A nanobody against the bacterial repressor YvoA

The target is the HTH-type transcriptional repressor YvoA: MKARYKGIVDQFAEAIRNGEIAPGTRLPTHRHLSAQEHISLATATRVYSELEAMGLVSGETGRGTFVRERSLPAGHGVDQQTVATDVLDPEF

The starting binder is a nanobody (VHH): QVQLVETGGGLVQPGGSLRLSCTASGFIIIFQAVNWVRQAPGKGLEWLSGIKGIGGNTYYADSVKGRFTISRDNAKNTLYLQMNSLQPDDTAVYFCAKADIYDDDGFSIEDLDIWGQGTQVTVSS

The predicted pose of the binder on its target:
Amino acid sequence: MKARYKGIVDQFAEAIRNGEIAPGTRLPTHRHLSAQEHISLATATRVYSELEAMGLVSGETGRGTFVRERSLPAGHGVDQQTVATDVLDPEF
Amino acid sequence: QVQLVETGGGLVQPGGSLRLSCTASGFIIIFQAVNWVRQAPGKGLEWLSGIKGIGGNTYYADSVKGRFTISRDNAKNTLYLQMNSLQPDDTAVYFCAKADIYDDDGFSIEDLDIWGQGTQVTVSS
Repeated sequence: MKARYKGIVDQFAEAIRNGEIAPGTRLPTHRHLSAQEHISLATATRVYSELEAMGLVSGETGRGTFVRERSLPAGHGVDQQTVATDVLDPEF
Repeated sequence: QVQLVETGGGLVQPGGSLRLSCTASGFIIIFQAVNWVRQAPGKGLEWLSGIKGIGGNTYYADSVKGRFTISRDNAKNTLYLQMNSLQPDDTAVYFCAKADIYDDDGFSIEDLDIWGQGTQVTVSS
């Protein structure tokens, strides 16, 4: 359960950051997520709360949960992409 | 408006391969249980494979396990079925379909609420 909760948060965050889930997308309801991922409603709520705390989603009671507009900080590129290389990866 | 459109069917010889595609519009496949189902001439519907969950967990009917591979490209909102080692009794119309997740795990034919038009696969020697 704990490993599954953390795994779901990580998968969601990765999907948002890599563009598989676009900014402005309405996420499924907590009940839908609960059924989809085979987790409790309480766990589904916690997943969305964690994503909101990470700044990835915005929730509003009665309207749903939405992926926030991507304004990833320029500091996210503090790794090699902004300093040493402008190419994310060579095509290996 | 929710729609699924299959492509990639055709005529192949026994032992051959085909890759089917299914493009979804009106919903986002990463949040749904999406499936491949087939109907052979004069026969009922047979569930083949499904994929669901953010991580993309895959499931297969025993009849196709090892020969067919389901996958999806979430950014393109597209579902795929790679079919290998095709035999004449794989001849069928192949449908992609999605489930209403309110009801169960999303892989029961009775729960599939949106269907594509189907694409014909013919395996003939």

Residues are numbered sequentially along each chain, not by an antibody scheme. The site combines a nonpolar patch, formed by target F12, I21, L27 and P28, with a polar stretch that includes target R31, H32, Q36, E37 and H38. From the binder's CDR1, F31 lies against the patch, I30 meets target I21, and I28 meets target T25. In CDR2, I54 rests on target Q11 and F12, and K52 hydrogen-bonds to target H38. Y102 of CDR3 leans on target R31, while framework N74 hydrogen-bonds to target E20. All structures and binding outcomes here are computed, not measured.

The first design, F31→Y + I101→V + D105→A, is a far poorer predicted binder than the start, which remains the current lead. Of these positions, only binder F31 has substantial contacts beforehand, and the variant cannot be placed reliably on the target. Burying a tyrosine hydroxyl in the nonpolar patch may be costly, but that mutation is not isolated.

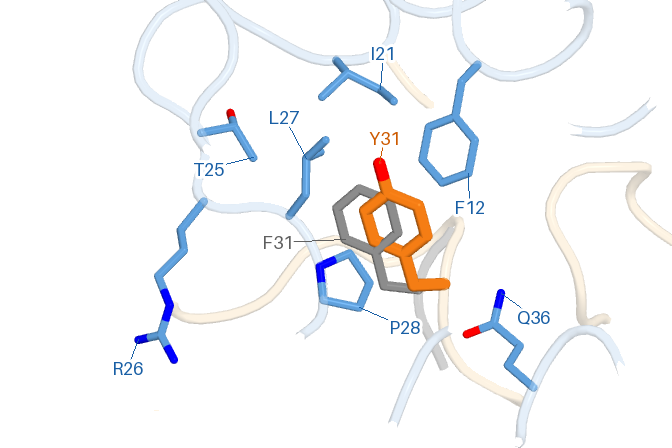
F31→Y, with the old side chain in gray, the new one in orange, and target residues including F12, I21, L27 and P28 in blue. Throughout, dashed lines are the polar contacts of just the one model drawn; some don't hold up in repeat predictions, and the text doesn't count them.

I28→F + G53→Y + I54→K + Y102→Q also gives a much poorer predicted binder, with no dependable binding mode. Lysine brings a charge to where isoleucine lay against target F12, and tyrosine adds a ring where glycine just reached target Q36 and E37. Either could disturb the fit, as could the changes beside target T25 and R31.

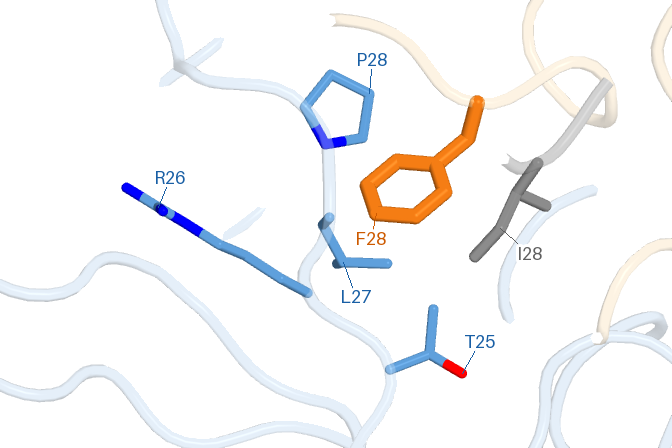
I28→F beside target T25, R26, L27 and P28.

With G55→L alone, the nanobody is a poorer predicted binder. Glycine only grazes target Q11, whereas leucine spreads over target G7, I8 and Q11, so the contacts do not explain the decline. The loop may pay a price for losing glycine's backbone freedom.

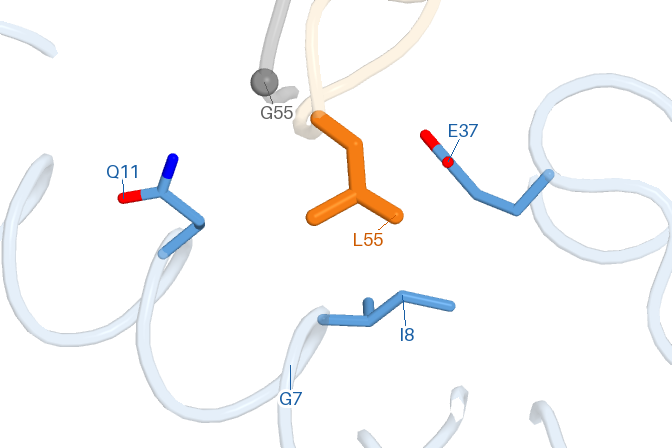
G55→L beside target G7, I8, Q11 and E37.

The design F31→V + Q32→L + I54→L + G55→N is a far poorer predicted binder, and its position on the target is uncertain. Both binder residues that lay against target F12, F31 and I54, are altered. Their replacements are still hydrophobic, which suggests that size and shape matter, although the other two mutations may contribute.

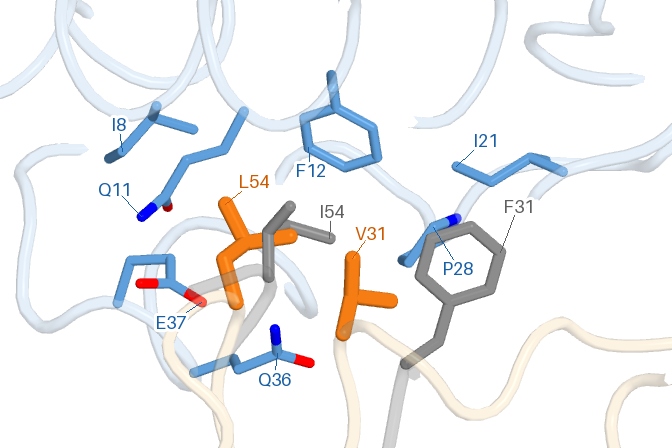
F31→V + I54→L among target I8, Q11, F12, I21 and P28.

F31→G by itself makes a far poorer predicted binder. The phenylalanine spans target F12, I21, L27 and P28, and its backbone hydrogen-bonds to target H32. With glycine, no convincing complex forms in the model. The ring probably serves as an anchor, and glycine may loosen CDR1 as well as leave the patch uncovered.

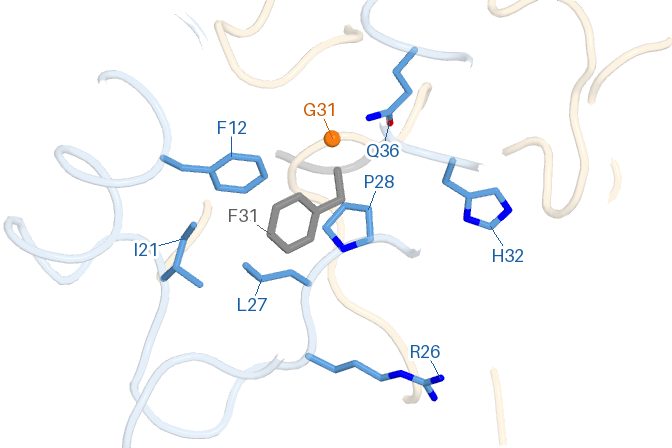
F31→G with target F12, I21, L27, P28 and H32.

F31→L yields a poorer predicted binder, so the starting sequence is still the current lead. Leucine keeps target F12, I21 and P28 but loses L27, and its backbone hydrogen bond goes to target Q36 in place of H32. The penalty is smaller than with glycine, as expected if a branched hydrocarbon partly substitutes for the broad aromatic ring.

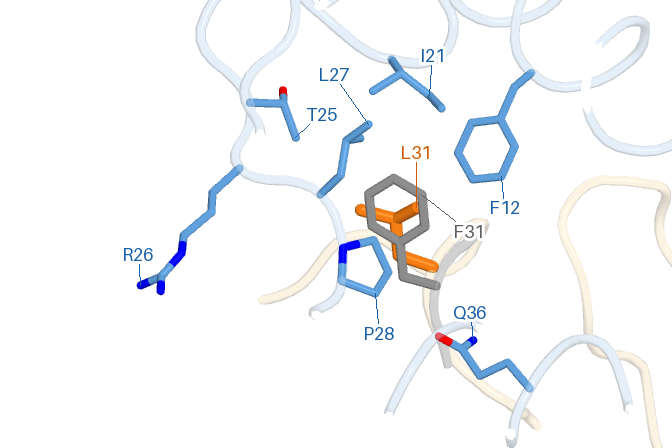
F31→L with target F12, I21, L27, P28 and Q36.

I101→P + Y102→F + D104→G is a better predicted binder and becomes the current lead. Where isoleucine only brushed target H32 and A35, proline sits against both and reaches Q36. Phenylalanine keeps tyrosine's contact with target R31 and adds H32 and A35. Binder position 104 makes no lasting contact either way, while the backbone of binder I30 gains a hydrogen bond to target Q36. A stiffer, less polar CDR3 segment may settle more closely on this helix, though no single mutation can be credited.

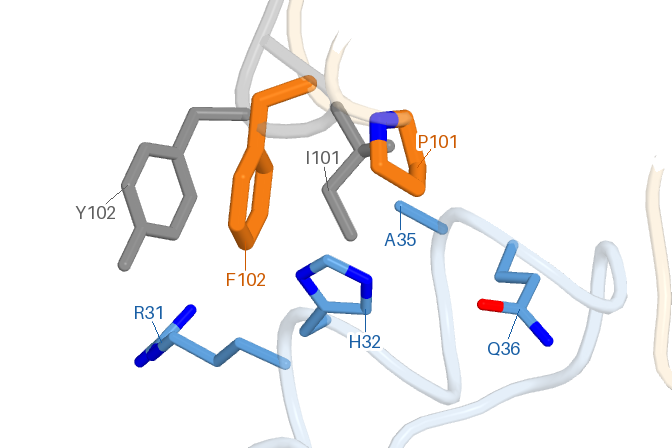
I101→P + Y102→F against target R31, H32, A35 and Q36.

Adding I30→T + F31→L + K52→H + G53→L produces a much poorer predicted binder that has no trustworthy placement. Leucine at binder position 31 was already unfavorable alone. The other mutations put a polar group beside target I21, remove the lysine that bonds to target H38, and add bulk near target Q36 and E37, so several losses may accumulate.

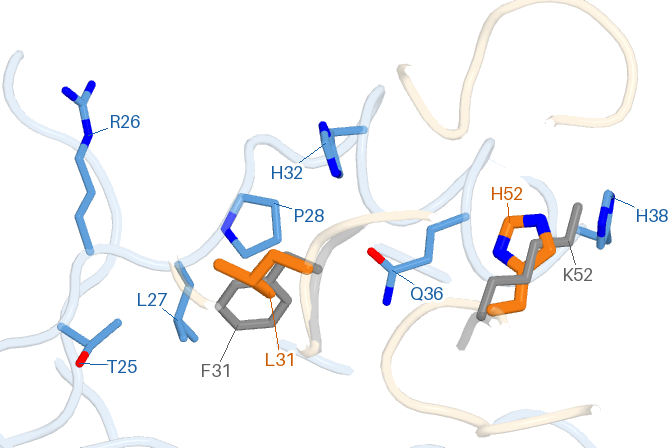
F31→L + K52→H laid onto the earlier design's pose, near target L27, P28, H32 and H38.

F31→E + G53→Y + G55→Q + P101→V is likewise a far poorer predicted binder than the current lead. No reliable new contacts can be assigned. A carboxylate is expensive to strip of water and probably suits the nonpolar patch badly, and the design also gives up the proline lying against target H32, A35 and Q36.

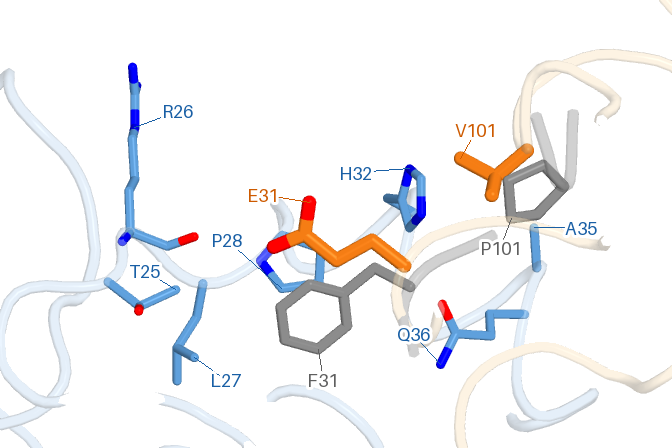
F31→E + P101→V overlaid on the earlier pose, with target L27, P28, H32, A35 and Q36.

The single mutation I28→L gives a better predicted binder and is carried forward. By this stage isoleucine only skims target T25, and leucine does the same. The gain belongs to this mutation, but the contacts do not account for it.

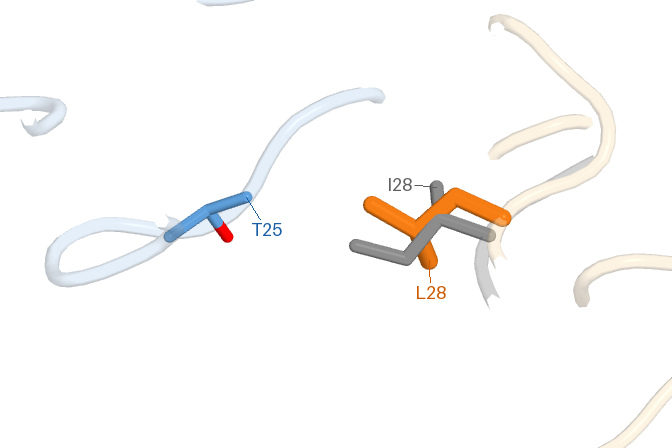
I28→L next to target T25.

With L28→W + F31→D + G55→D + F102→V, the design is a far poorer predicted binder and lacks a well-defined bound position. Aspartate puts a short, charged side chain where binder F31 covered the patch, and valine removes the ring along target R31, H32 and A35. Extra bulk near target T25 may add to the cost, as may replacing binder G55, whose backbone bonds to target Q11 in the current lead.

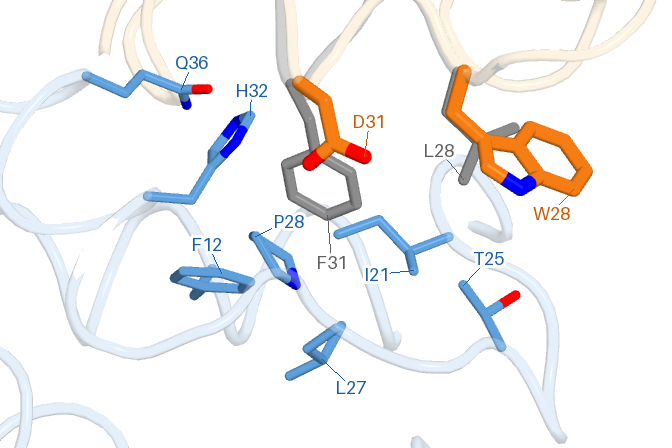
F31→D + L28→W placed on the earlier pose, beside target F12, I21, T25, L27 and P28.

Q32→E + G55→L + A99→G + D100→N makes a better predicted binder, and all four mutations enter the current lead. Glutamine had only glancing contact with target H32 and Q36, whereas glutamate hydrogen-bonds to H32, a natural pairing of carboxylate and imidazole. Leucine trades the backbone bond to target Q11 for contact with G7, I8 and Q11. Binder positions 99 and 100 have no stable target partners.

Nearby, binder I54 gains target I8, binder K52 gains target Q36, and the backbone bond to that glutamine passes from binder I30 to F31. Since G55→L was unfavorable alone, the changed surroundings may either accommodate it or outweigh its cost.

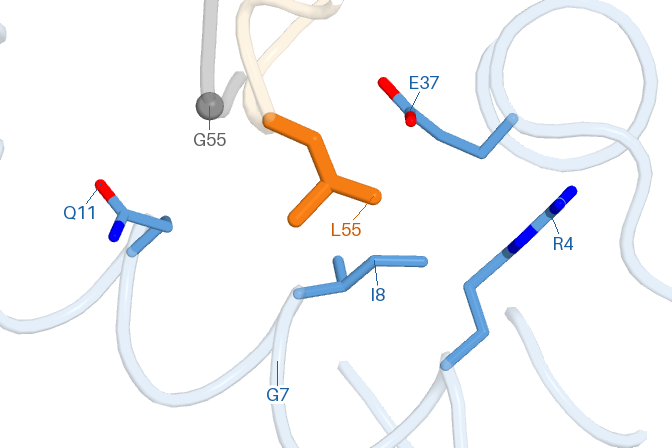
G55→L alongside target R4, G7, I8 and Q11.

F31→K + G53→I + L55→K + F102→L results in a much poorer predicted binder, for which the model finds no settled arrangement. Lysines replace the hydrophobic side chains facing the target's nonpolar patch and its I8. Unfavorable burial of charge is a plausible cause, with crowding at binder position 53 and loss of the F102 ring as further possibilities.

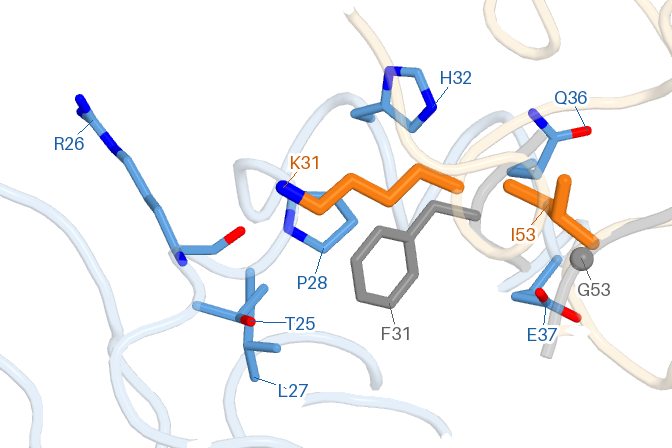
F31→K + G53→I superimposed on the earlier pose, near target L27, P28, H32, Q36 and E37.

L55→E + N100→D + D103→K + D111→A is about as good a predicted binder as the current lead, which is retained. Glutamate keeps target Q11 but lets go of G7 and I8, and the other mutated positions make no persistent contact. Binder E32 swaps its bond to target H32 for a backbone bond to target Q36. Binder K52 and D105 come to rest against target H38, while binder P101 and F102 lose target Q36 and H32, respectively. These gains and losses may roughly cancel.

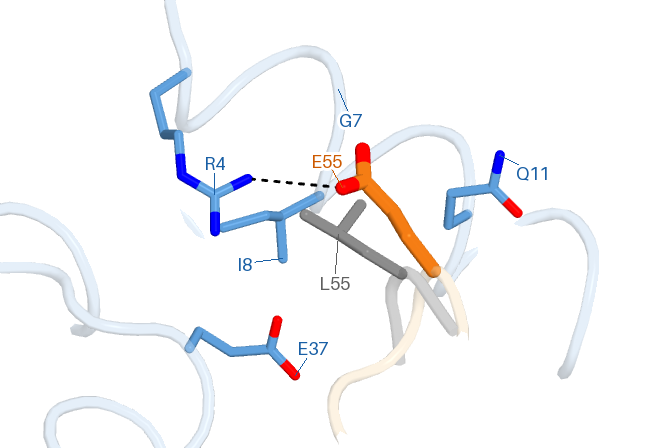
L55→E alongside target R4, G7, I8 and Q11.

V34→M + T58→I + D103→K + F107→L is a better predicted binder and takes over as the current lead. None of these positions engages the target consistently, before or after, so the contacts offer no explanation. An indirect effect on loop shape or overall charge is possible.

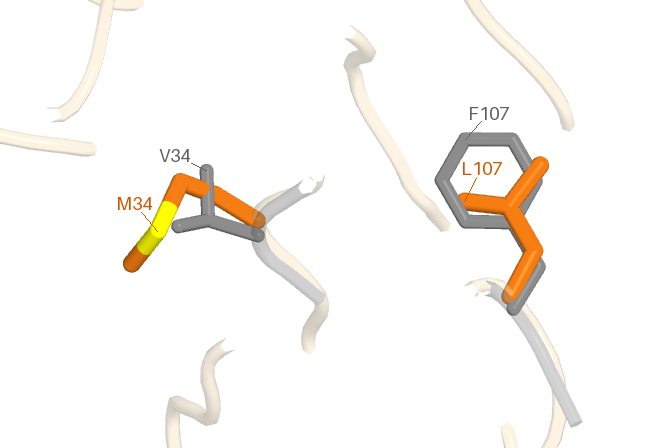
V34→M + F107→L, with no target residue close enough to be drawn.

E32→G + K52→Y + G53→K + P101→V gives a far poorer predicted binder and is set aside. The variant has no credible docked position. It removes the side chains that hydrogen-bond to target H32 and H38, replaces the proline against target H32 and Q36, and adds bulk beside target E37, which together probably undo the fit along the polar stretch.

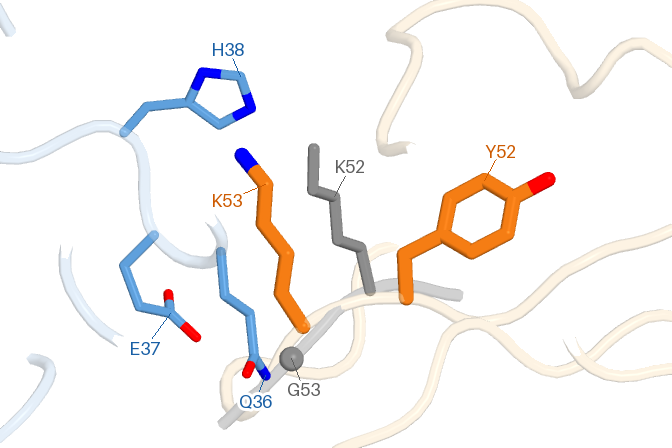
K52→Y + G53→K near target Q36, E37 and H38.

The best design overall carries I28→L + Q32→E + V34→M + G55→L + T58→I + A99→G + D100→N + I101→P + Y102→F + D103→K + D104→G + F107→L. It is a far better predicted binder than the start, and its interface is modelled with confidence.

Its sequence is: QVQLVETGGGLVQPGGSLRLSCTASGFLIIFEAMNWVRQAPGKGLEWLSGIKGILGNIYYADSVKGRFTISRDNAKNTLYLQMNSLQPDDTAVYFCAKGNPFKGDGLSIEDLDIWGQGTQVTVSS

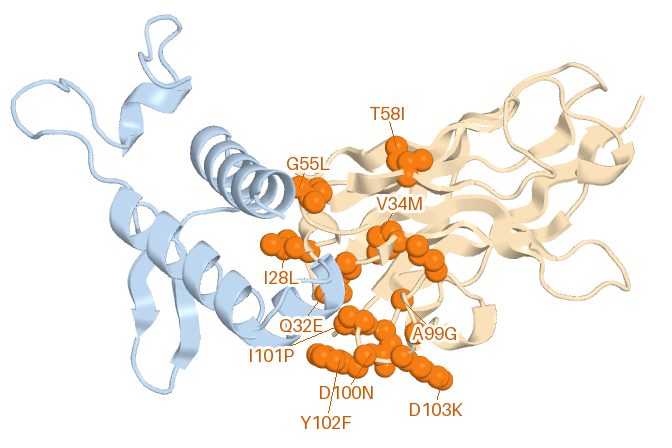
The whole final complex, with the target in pale blue, the binder in pale orange, and side chains that differ from the start as orange spheres.

Against this target, the predictions most clearly favor phenylalanine at binder position 31, covering target F12, I21, L27 and P28, with binder I30 and I54 extending the hydrophobic surface. The favored design surrounds this core with hydrogen bonds from binder E32, K52 and N74 to target H32, H38 and E20, respectively. It also lays nonpolar P101 and F102 along the target helix bearing R31, H32, A35 and Q36. Leucine is preferred to isoleucine at binder position 28, while the value of leucine at 55 is uncertain despite its added contacts.

The predictions argue against shrinking binder F31. Polar or charged residues there, and larger residues in place of binder G53, are also best avoided: they appear only in far poorer predicted binders, although always alongside other mutations.